# Fitting a nanobody to SirA, side chain by side chain

The target is the response regulator SirA from Shewanella, or possibly one domain of it: MTFIDLTAYRCPLALVKLKLALKGLDDMERAQISLADAGSRRDVPRFLTKAQYQIQELRNDEQMLVLAVVKTANA

The starting binder is a nanobody of 124 residues: QVQLVESGGGLVQAGGSLRLSCAASGFTSVFRMDAWFRRAPGKEREFVAAISSAGGTTYYTDSVKGRFTISRDHAKNTVSLQMNSLRPEDTAVYYCARSPHGIVVVSEENYDYWGQGTRVTVSA

Predicted structure:
Amino acid sequence: MTFIDLTAYRCPLALVKLKLALKGLDDMERAQISLADAGSRRDVPRFLTKAQYQIQELRNDEQMLVLAVVKTANA
Amino acid sequence: QVQLVESGGGLVQAGGSLRLSCAASGFTSVFRMDAWFRRAPGKEREFVAAISSAGGTTYYTDSVKGRFTISRDHAKNTVSLQMNSLRPEDTAVYYCARSPHGIVVVSEENYDYWGQGTRVTVSA
């Protein structure tokens, strides 16, 4: 399990950093992503869905969105 | 000029508790993550726990989850690790680390600043 903390960043920089971190994942490797900025909380899940990651919301409140993701063999 | 100093290590019996502290000095507002790593005898250094500077989000390796608690005291500029229900396999040198800009929490290369380490020994 790896942890990717993007809570200090806004898009588009948050997405750029996320894409770089995800390149380091092996197939079927799990990651947990933390997001705070409203733009990132909108755009990151959209990107992950489009890129065919499996996504589970672990936390979604006013302060933070936390996603568990798996890089699938089809991604 | 910048410095991280660990304290609170020692010898403790299995099932006991210890509280480690990491005092940070010489830093400004340019950090994003504080973490604890540990090196057991004959092993590579591994991630234990981390706390973000914004919002105080915490992260734990699976083997310590539910037993260890990381916390930050901004007024004292310290980061603490409360270690409960200690086991012999927790025996290690514990290092405090700080990252000003990295986002991959568990990677050693993400952390630019390191303390000297404090030894924790858990006897059976």

## The site on SirA

The site centers on the target's N-terminus: Met1, a strand from Thr2 to Asp5, and a loop from Leu6 to Tyr9. Nearby, the target's Lys17 and Ala21 are helical, while its Gln32, Ser34 and Met64 lie in strands.

Every structure and outcome here comes from computer prediction and an assessment of the modelled interface, and none is measured. Residues are numbered sequentially along each chain, with no antibody numbering scheme. Each round makes one or two replacements in the working design, meaning the best variant so far. The starting nanobody cannot be placed reliably on SirA, so its contacts are unknown.

## The binding loops: CDR1, CDR2 and CDR3

Round 1. What happens with R32F in CDR1 and Y59F in CDR2, which trade a positive charge for a ring and remove a hydroxyl?

Prediction: The pair ranks lower than the starting design. The variant has no reliable placement either, so contacts cannot show which replacement matters.

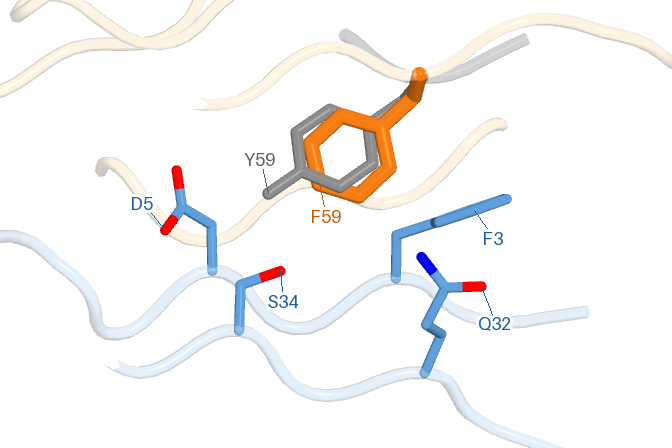
Y59F near target Phe3, Asp5, Gln32 and Ser34, with the old side chain in gray, the new one in orange and target residues in blue. Only one of the repeated predictions is pictured each time, with dashes for its possible hydrogen bonds; the discussion ignores those that don't recur across predictions.

Round 2. How does I103R fare, putting a long, charged arginine in place of a hydrophobic CDR3 isoleucine?

Prediction: It is disfavored by the calculation, and the pose remains uncertain. The position may prefer a nonpolar side chain.

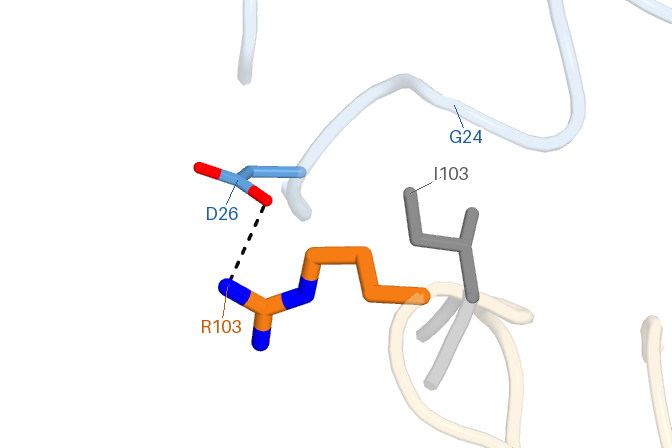
I103R near target Gly24 and Asp26, with the old binder overlaid on the new pose.

Round 3. What about S52W, which greatly enlarges a CDR2 serine, together with I103P in CDR3?

Prediction: This is a predicted loss, with no dependable pose. Proline restricts the backbone and removes its hydrogen-bond donor, while tryptophan needs room, so either could be responsible.

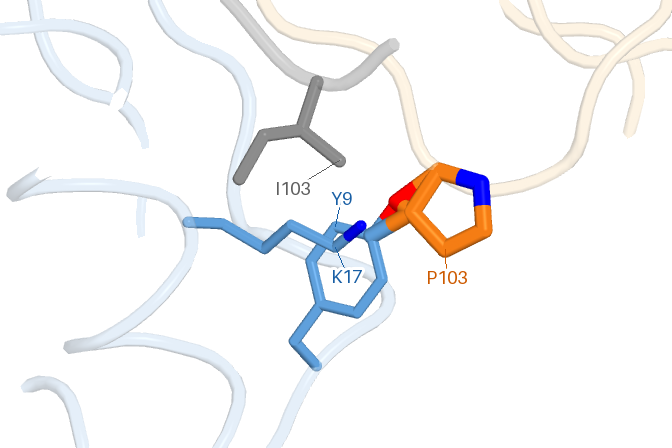
I103P near target Tyr9 and Lys17, with the old binder overlaid on the new pose.

Round 4. What if two hydrophobic residues turn polar, through M33H in CDR1 and I103Q in CDR3?

Prediction: The variant comes out behind, its placement unresolved. That fits a nonpolar preference at binder position 103, although the histidine may contribute.

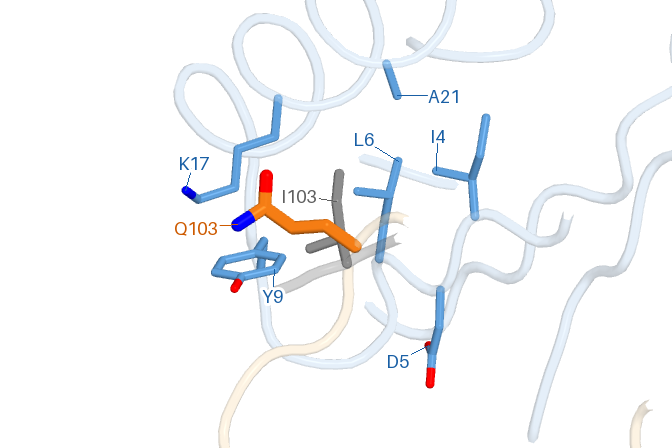
I103Q among target Ile4, Asp5, Leu6, Tyr9, Lys17 and Ala21.

Round 5. How does the nanobody respond to R32E, a charge reversal in CDR1, plus V105R, an added charge in CDR3?

Prediction: Predicted affinity falls. Without a trustworthy pose, neither charge can be linked to a target partner.

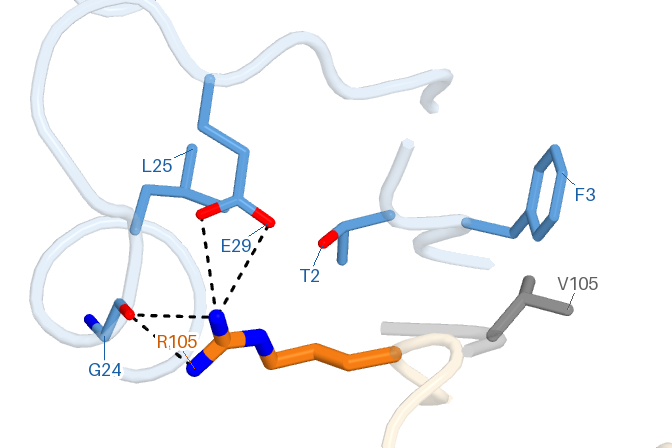
V105R near target Thr2, Phe3 and Glu29, with the old binder overlaid on the new pose.

## Along CDR3

Round 6. What does V105Y do, exchanging the binder's compact valine for an aromatic ring with a hydroxyl?

Prediction: It ranks lower, and no clear pose emerges. Valine branches close to the backbone and suits extended strands, so its shape may matter here.

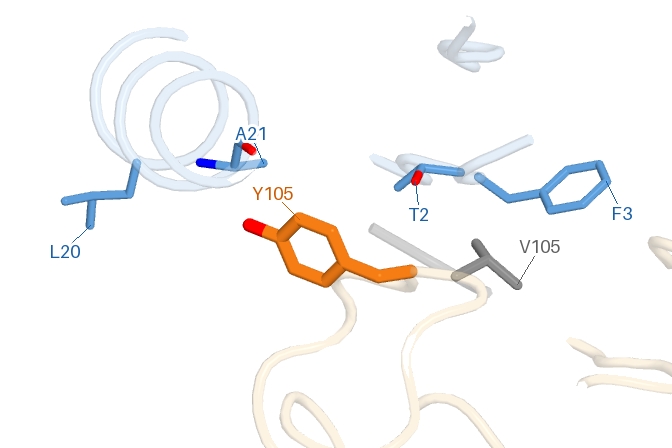
V105Y near target Thr2, Phe3, Leu20 and Ala21, with the old binder overlaid on the new pose.

Round 7. And V105W, which puts the largest aromatic side chain at the same position?

Prediction: The calculation disfavors it too. The contacts are unknown, but extra hydrophobic surface alone does not appear to help.

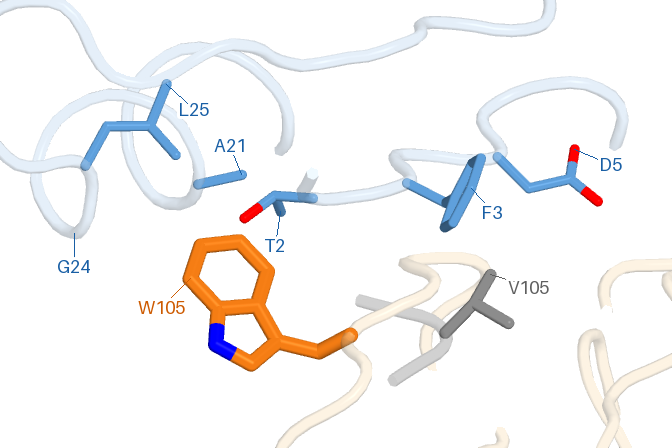
V105W near target Thr2, Phe3, Asp5 and Ala21.

Round 8. What follows from H101N, which replaces a CDR3 histidine with a smaller polar amide?

Prediction: The ranking is about level, so the replacement is not kept. Binder Asn101 is modelled with a hydrogen bond from its backbone to target Tyr9. Such a bond needs no particular side chain, which may explain the tolerance.

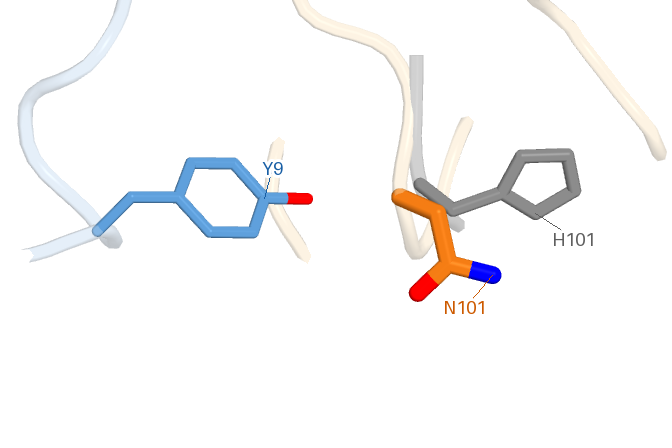
H101N beside target Tyr9.

## Tyr59 and the first two binder loops

Round 9. How do R32V in CDR1 and Y59L in CDR2 fare, making both side chains aliphatic?

Prediction: Together they give a predicted loss and no settled pose. Both old side chains can form hydrogen bonds and neither new one can, but no contacts are available to test that explanation.

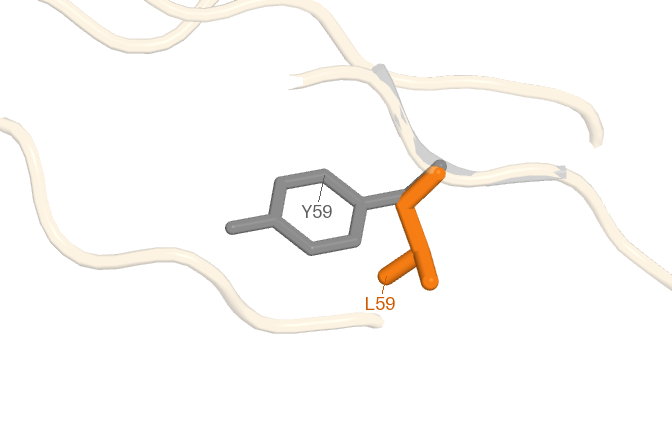
Y59L with the old binder overlaid on the new pose and no target residue close enough to draw.

Round 10. What if CDR2 takes both T57V, swapping a hydroxyl for a methyl, and Y59H, bringing a smaller ring?

Prediction: The design comes out behind, again with an uncertain placement. Every variant so far lacking binder Tyr59 ranks lower, though each carries a second replacement.

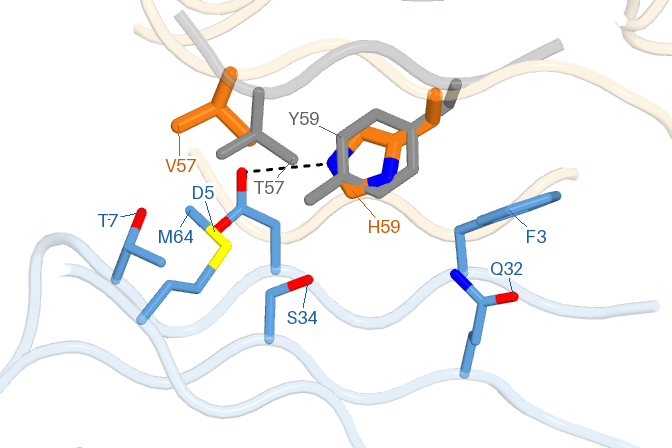
Y59H and T57V near target Phe3, Asp5, Thr7, Gln32, Ser34 and Met64.

## CDR1 and the hydrophobic stretch of CDR3

Round 11. What comes of pairing R32K, which preserves the CDR1 charge, with V105Y in CDR3?

Prediction: Predicted affinity falls, and the pose is unresolved. V105Y is already disfavored alone, so this says little about lysine.

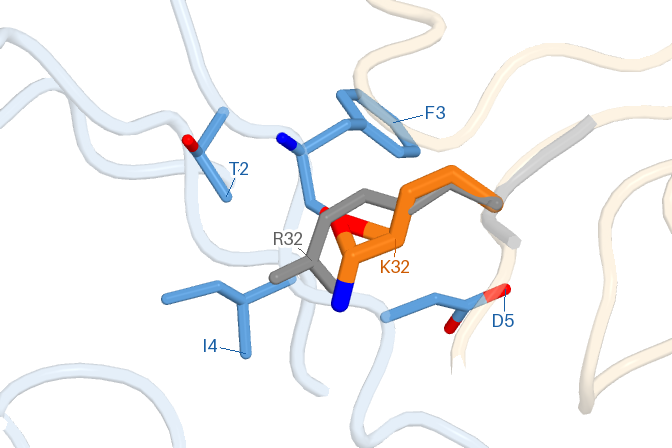
R32K near target Thr2, Phe3, Ile4 and Asp5, with the old binder overlaid on the new pose.

Round 12. How does V105F compare, offering an aromatic ring with no polar group?

Prediction: It ranks lower, without a reliable pose. Tyrosine, tryptophan and phenylalanine each lose as single replacements, suggesting that bulk or shape is the difficulty at binder position 105.

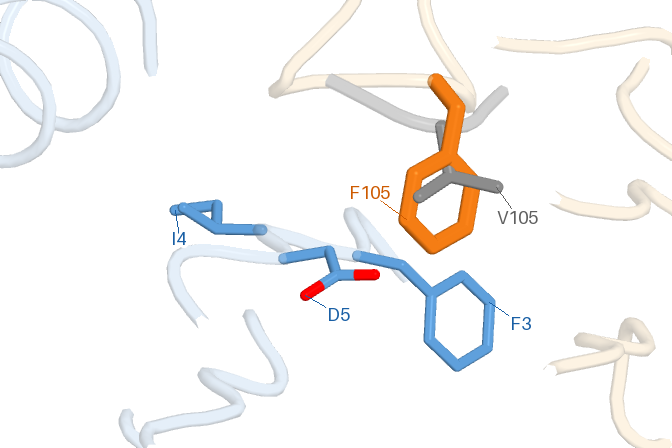
V105F near target Phe3, Ile4 and Asp5.

Round 13. What does I103V do, shortening the CDR3 isoleucine by one carbon while keeping its branch?

Prediction: It is favored by the calculation and becomes the working design. In a now well-defined pose, binder Val103 nestles against target Ile4, Leu6, Tyr9 and Lys17, and its backbone hydrogen-bonds to the backbone of target Asp5. Valine probably fits this largely nonpolar patch while letting the two main chains approach, where isoleucine may be a little too large.

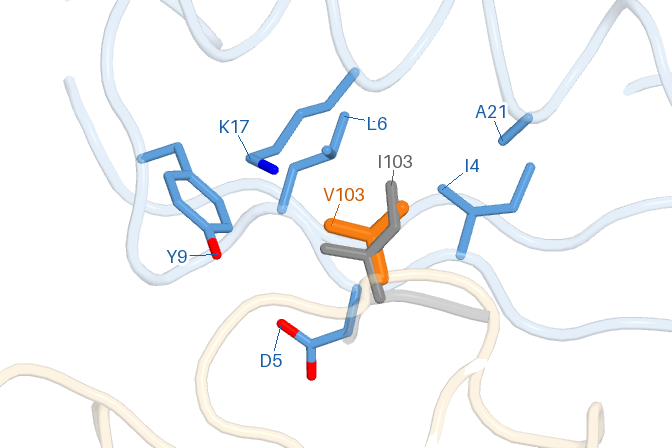
I103V among target Ile4, Asp5, Leu6, Tyr9, Lys17 and Ala21.

## The target's first strand

Round 14. What happens with R32H in CDR1 and V106N in CDR3? In the working design, binder Arg32 has no consistent target partner, and binder Val106 rests against target Thr2 and Phe3.

Prediction: The result is a large predicted gain, and both replacements are carried forward. Binder Asn106 keeps that packing and adds hydrogen bonds to the backbone of target Met1 and Phe3. The nanobody's framework residue Phe47 also meets target Phe3, while its His32 makes no lasting contact.

An amide can both donate and accept hydrogen bonds, which suits exposed backbone at the end of a strand. That makes asparagine a plausible source of the gain, though removing the arginine may also help.

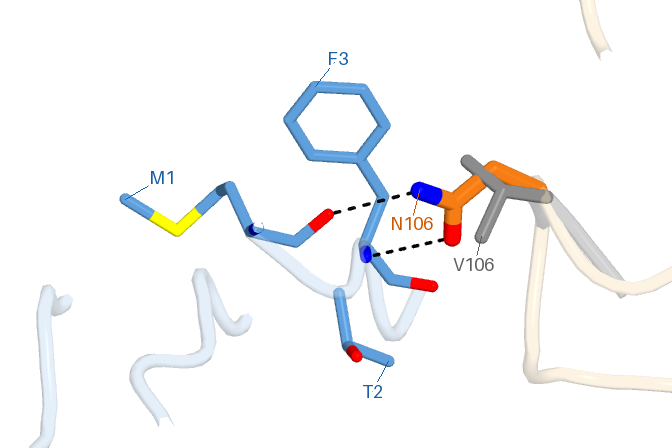
V106N beside target Met1, Thr2 and Phe3.

Round 15. What is the effect of M33L in CDR1 with N110E in CDR3? Binder Met33 lies against target Asp5, while binder Asn110 has no regular contact with SirA.

Prediction: Predicted affinity rises, and both join the working design. Binder Leu33 only grazes target Asp5, and binder Glu110 finds no stable partner. The neighboring His32 of CDR1, however, now packs against target Asp5 and hydrogen-bonds to both its side chain and its backbone. Binder Asn106 loses its packing against target Thr2.

Leucine may let CDR1 settle so that a polar histidine meets the aspartate in place of a nonpolar methionine. An indirect effect of the glutamate cannot be excluded.

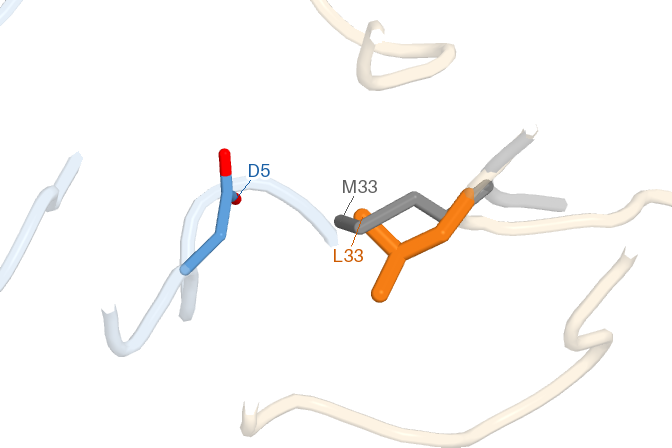
M33L beside target Asp5.

## CDR3 beside target Tyr9

Round 16. What does the nonpolar replacement H101L change? Binder His101 hydrogen-bonds through its backbone to target Tyr9 and Lys17.

Prediction: The two designs roughly tie, and histidine stays. Binder Leu101 makes the same backbone bonds. In CDR2, Ala54 loses touch with target Thr7 and Thr57 with target Met64, at no evident net cost. With asparagine also neutral earlier, binder position 101 seems to work mainly through its main chain.

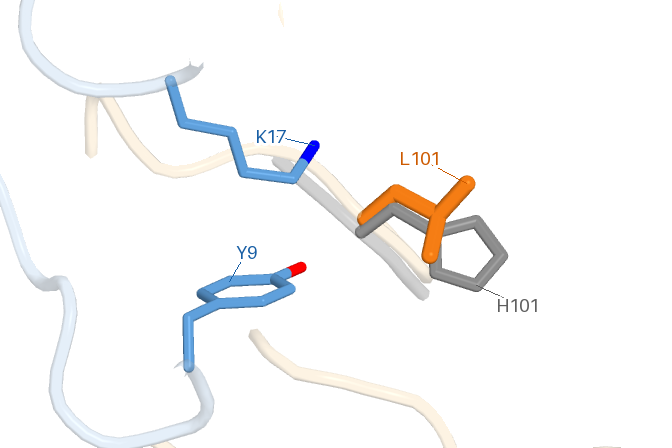
H101L beside target Tyr9 and Lys17.

Round 17. How do G102E and V103A fare together? Binder Gly102 just brushes target Tyr9, while binder Val103 sits against target Ile4, Leu6, Tyr9 and Lys17 and pairs with the Asp5 backbone.

Prediction: The variant comes out far behind. Binder Ala103 keeps the backbone bond but loses all of valine's packing. Binder Glu102 contacts target Asp5 and Tyr9 and forms hydrogen bonds with Thr7, Ala8 and Tyr9, yet it brings its negative charge close to that of Asp5. In CDR1, Phe31 gains contact with target Ala8, but His32 loses its hold on target Asp5.

Charge repulsion, an underfilled patch and the lost histidine contacts probably outweigh the new bonds, although the two replacements cannot be separated.

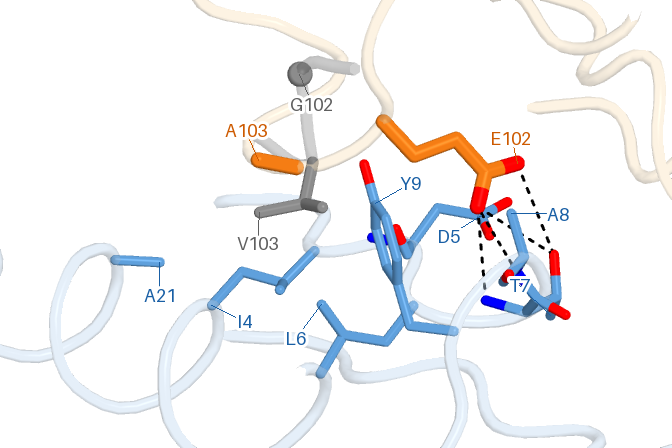
V103A and G102E near target Ile4, Asp5, Leu6, Thr7, Ala8 and Tyr9.

## Around target Phe3

Round 18. What results from Y59R in CDR2 and V104L in CDR3? Binder Tyr59 packs against target Phe3 and Asp5 and hydrogen-bonds to Asp5 and Ser34, while binder Val104 touches target Ala21.

Prediction: Predicted affinity falls sharply. Binder Arg59 keeps the contacts with target Phe3 and Ser34 and adds packing and a hydrogen bond with target Gln32. Despite its positive charge, it no longer engages Asp5. Binder Leu104 still touches target Ala21, and binder Leu33 and Val103 gain packing against target Asp5.

Tyrosine's rigid ring may hold its hydroxyl toward the aspartate in a way flexible arginine does not reproduce. The larger leucine could also strain the fit against the helix.

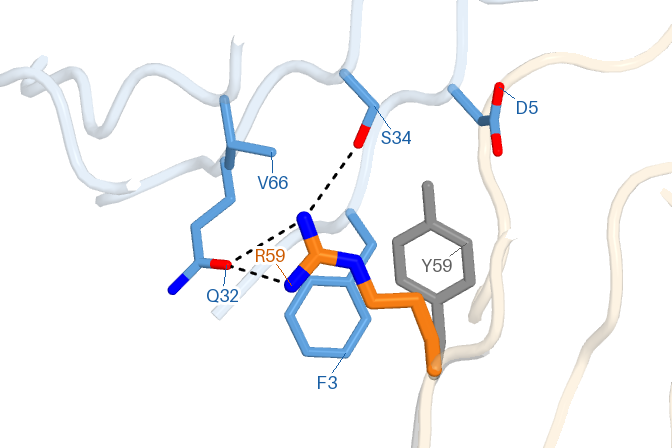
Y59R near target Phe3, Asp5, Gln32, Ser34 and Val66.

Round 19. What does N106M do in CDR3? Binder Asn106 lies against target Phe3 and hydrogen-bonds to the backbone of target Met1 and Phe3.

Prediction: It ranks lower and is not kept. Binder Met106 packs against target Thr2 and Phe3, but the hydrogen bonds disappear. Binder Val103 gains packing against target Asp5 as binder Val105 loses it. This single replacement supports the inference that the amide's bonds are worth more here than nonpolar contact alone.

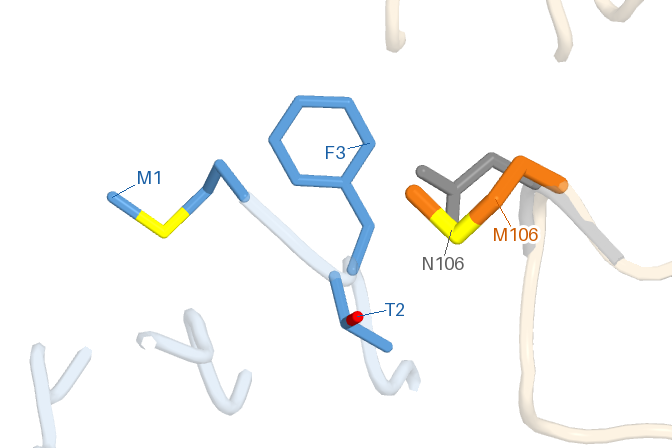
N106M beside target Met1, Thr2 and Phe3.

## The whole interface

The best design overall is the working design from round 15, carrying R32H, M33L, I103V, V106N and N110E. It ranks far above the start, and its interface is predicted with confidence.

Its sequence is: QVQLVESGGGLVQAGGSLRLSCAASGFTSVFHLDAWFRRAPGKEREFVAAISSAGGTTYYTDSVKGRFTISRDHAKNTVSLQMNSLRPEDTAVYYCARSPHGVVVNSEEEYDYWGQGTRVTVSA

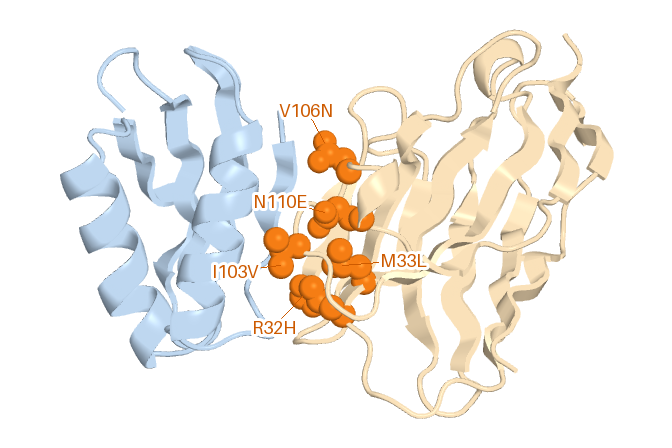
The whole final complex, with the target in pale blue, the binder in pale orange and the side chains that differ from the start as orange spheres.

## What SirA wants from a binder

The predictions favor a CDR3 that pairs with the target's first strand, with backbone bonds from binder Val103 to target Asp5 and from binder Val105 to target Phe3. Compact, branched valine is the preferred side chain among those tried at both positions. At binder position 106, they favor an asparagine that reaches the backbone of target Met1 and Phe3. Binder position 101 contributes through its main chain and tolerates different side chains.

Target Asp5 is the polar hub, taking hydrogen bonds from binder His32, Ser52 and Tyr59, while target Phe3 meets the aromatic rings of binder Phe47 and Tyr59. The favored design thus surrounds the aspartate with hydrogen-bond donors, though the evidence for each comes from paired replacements. Small binder residues complete the surface: Ala54 against target Thr7, Thr57 against target Met64, and Val104 against target Ala21.

In the binder, the calculations disfavor aromatics at 105, arginine at 103 and methionine at 106. Less directly, they argue against giving up Tyr59, putting alanine, proline or glutamine at 103, or placing an acidic side chain at 102, next to the target's Asp5.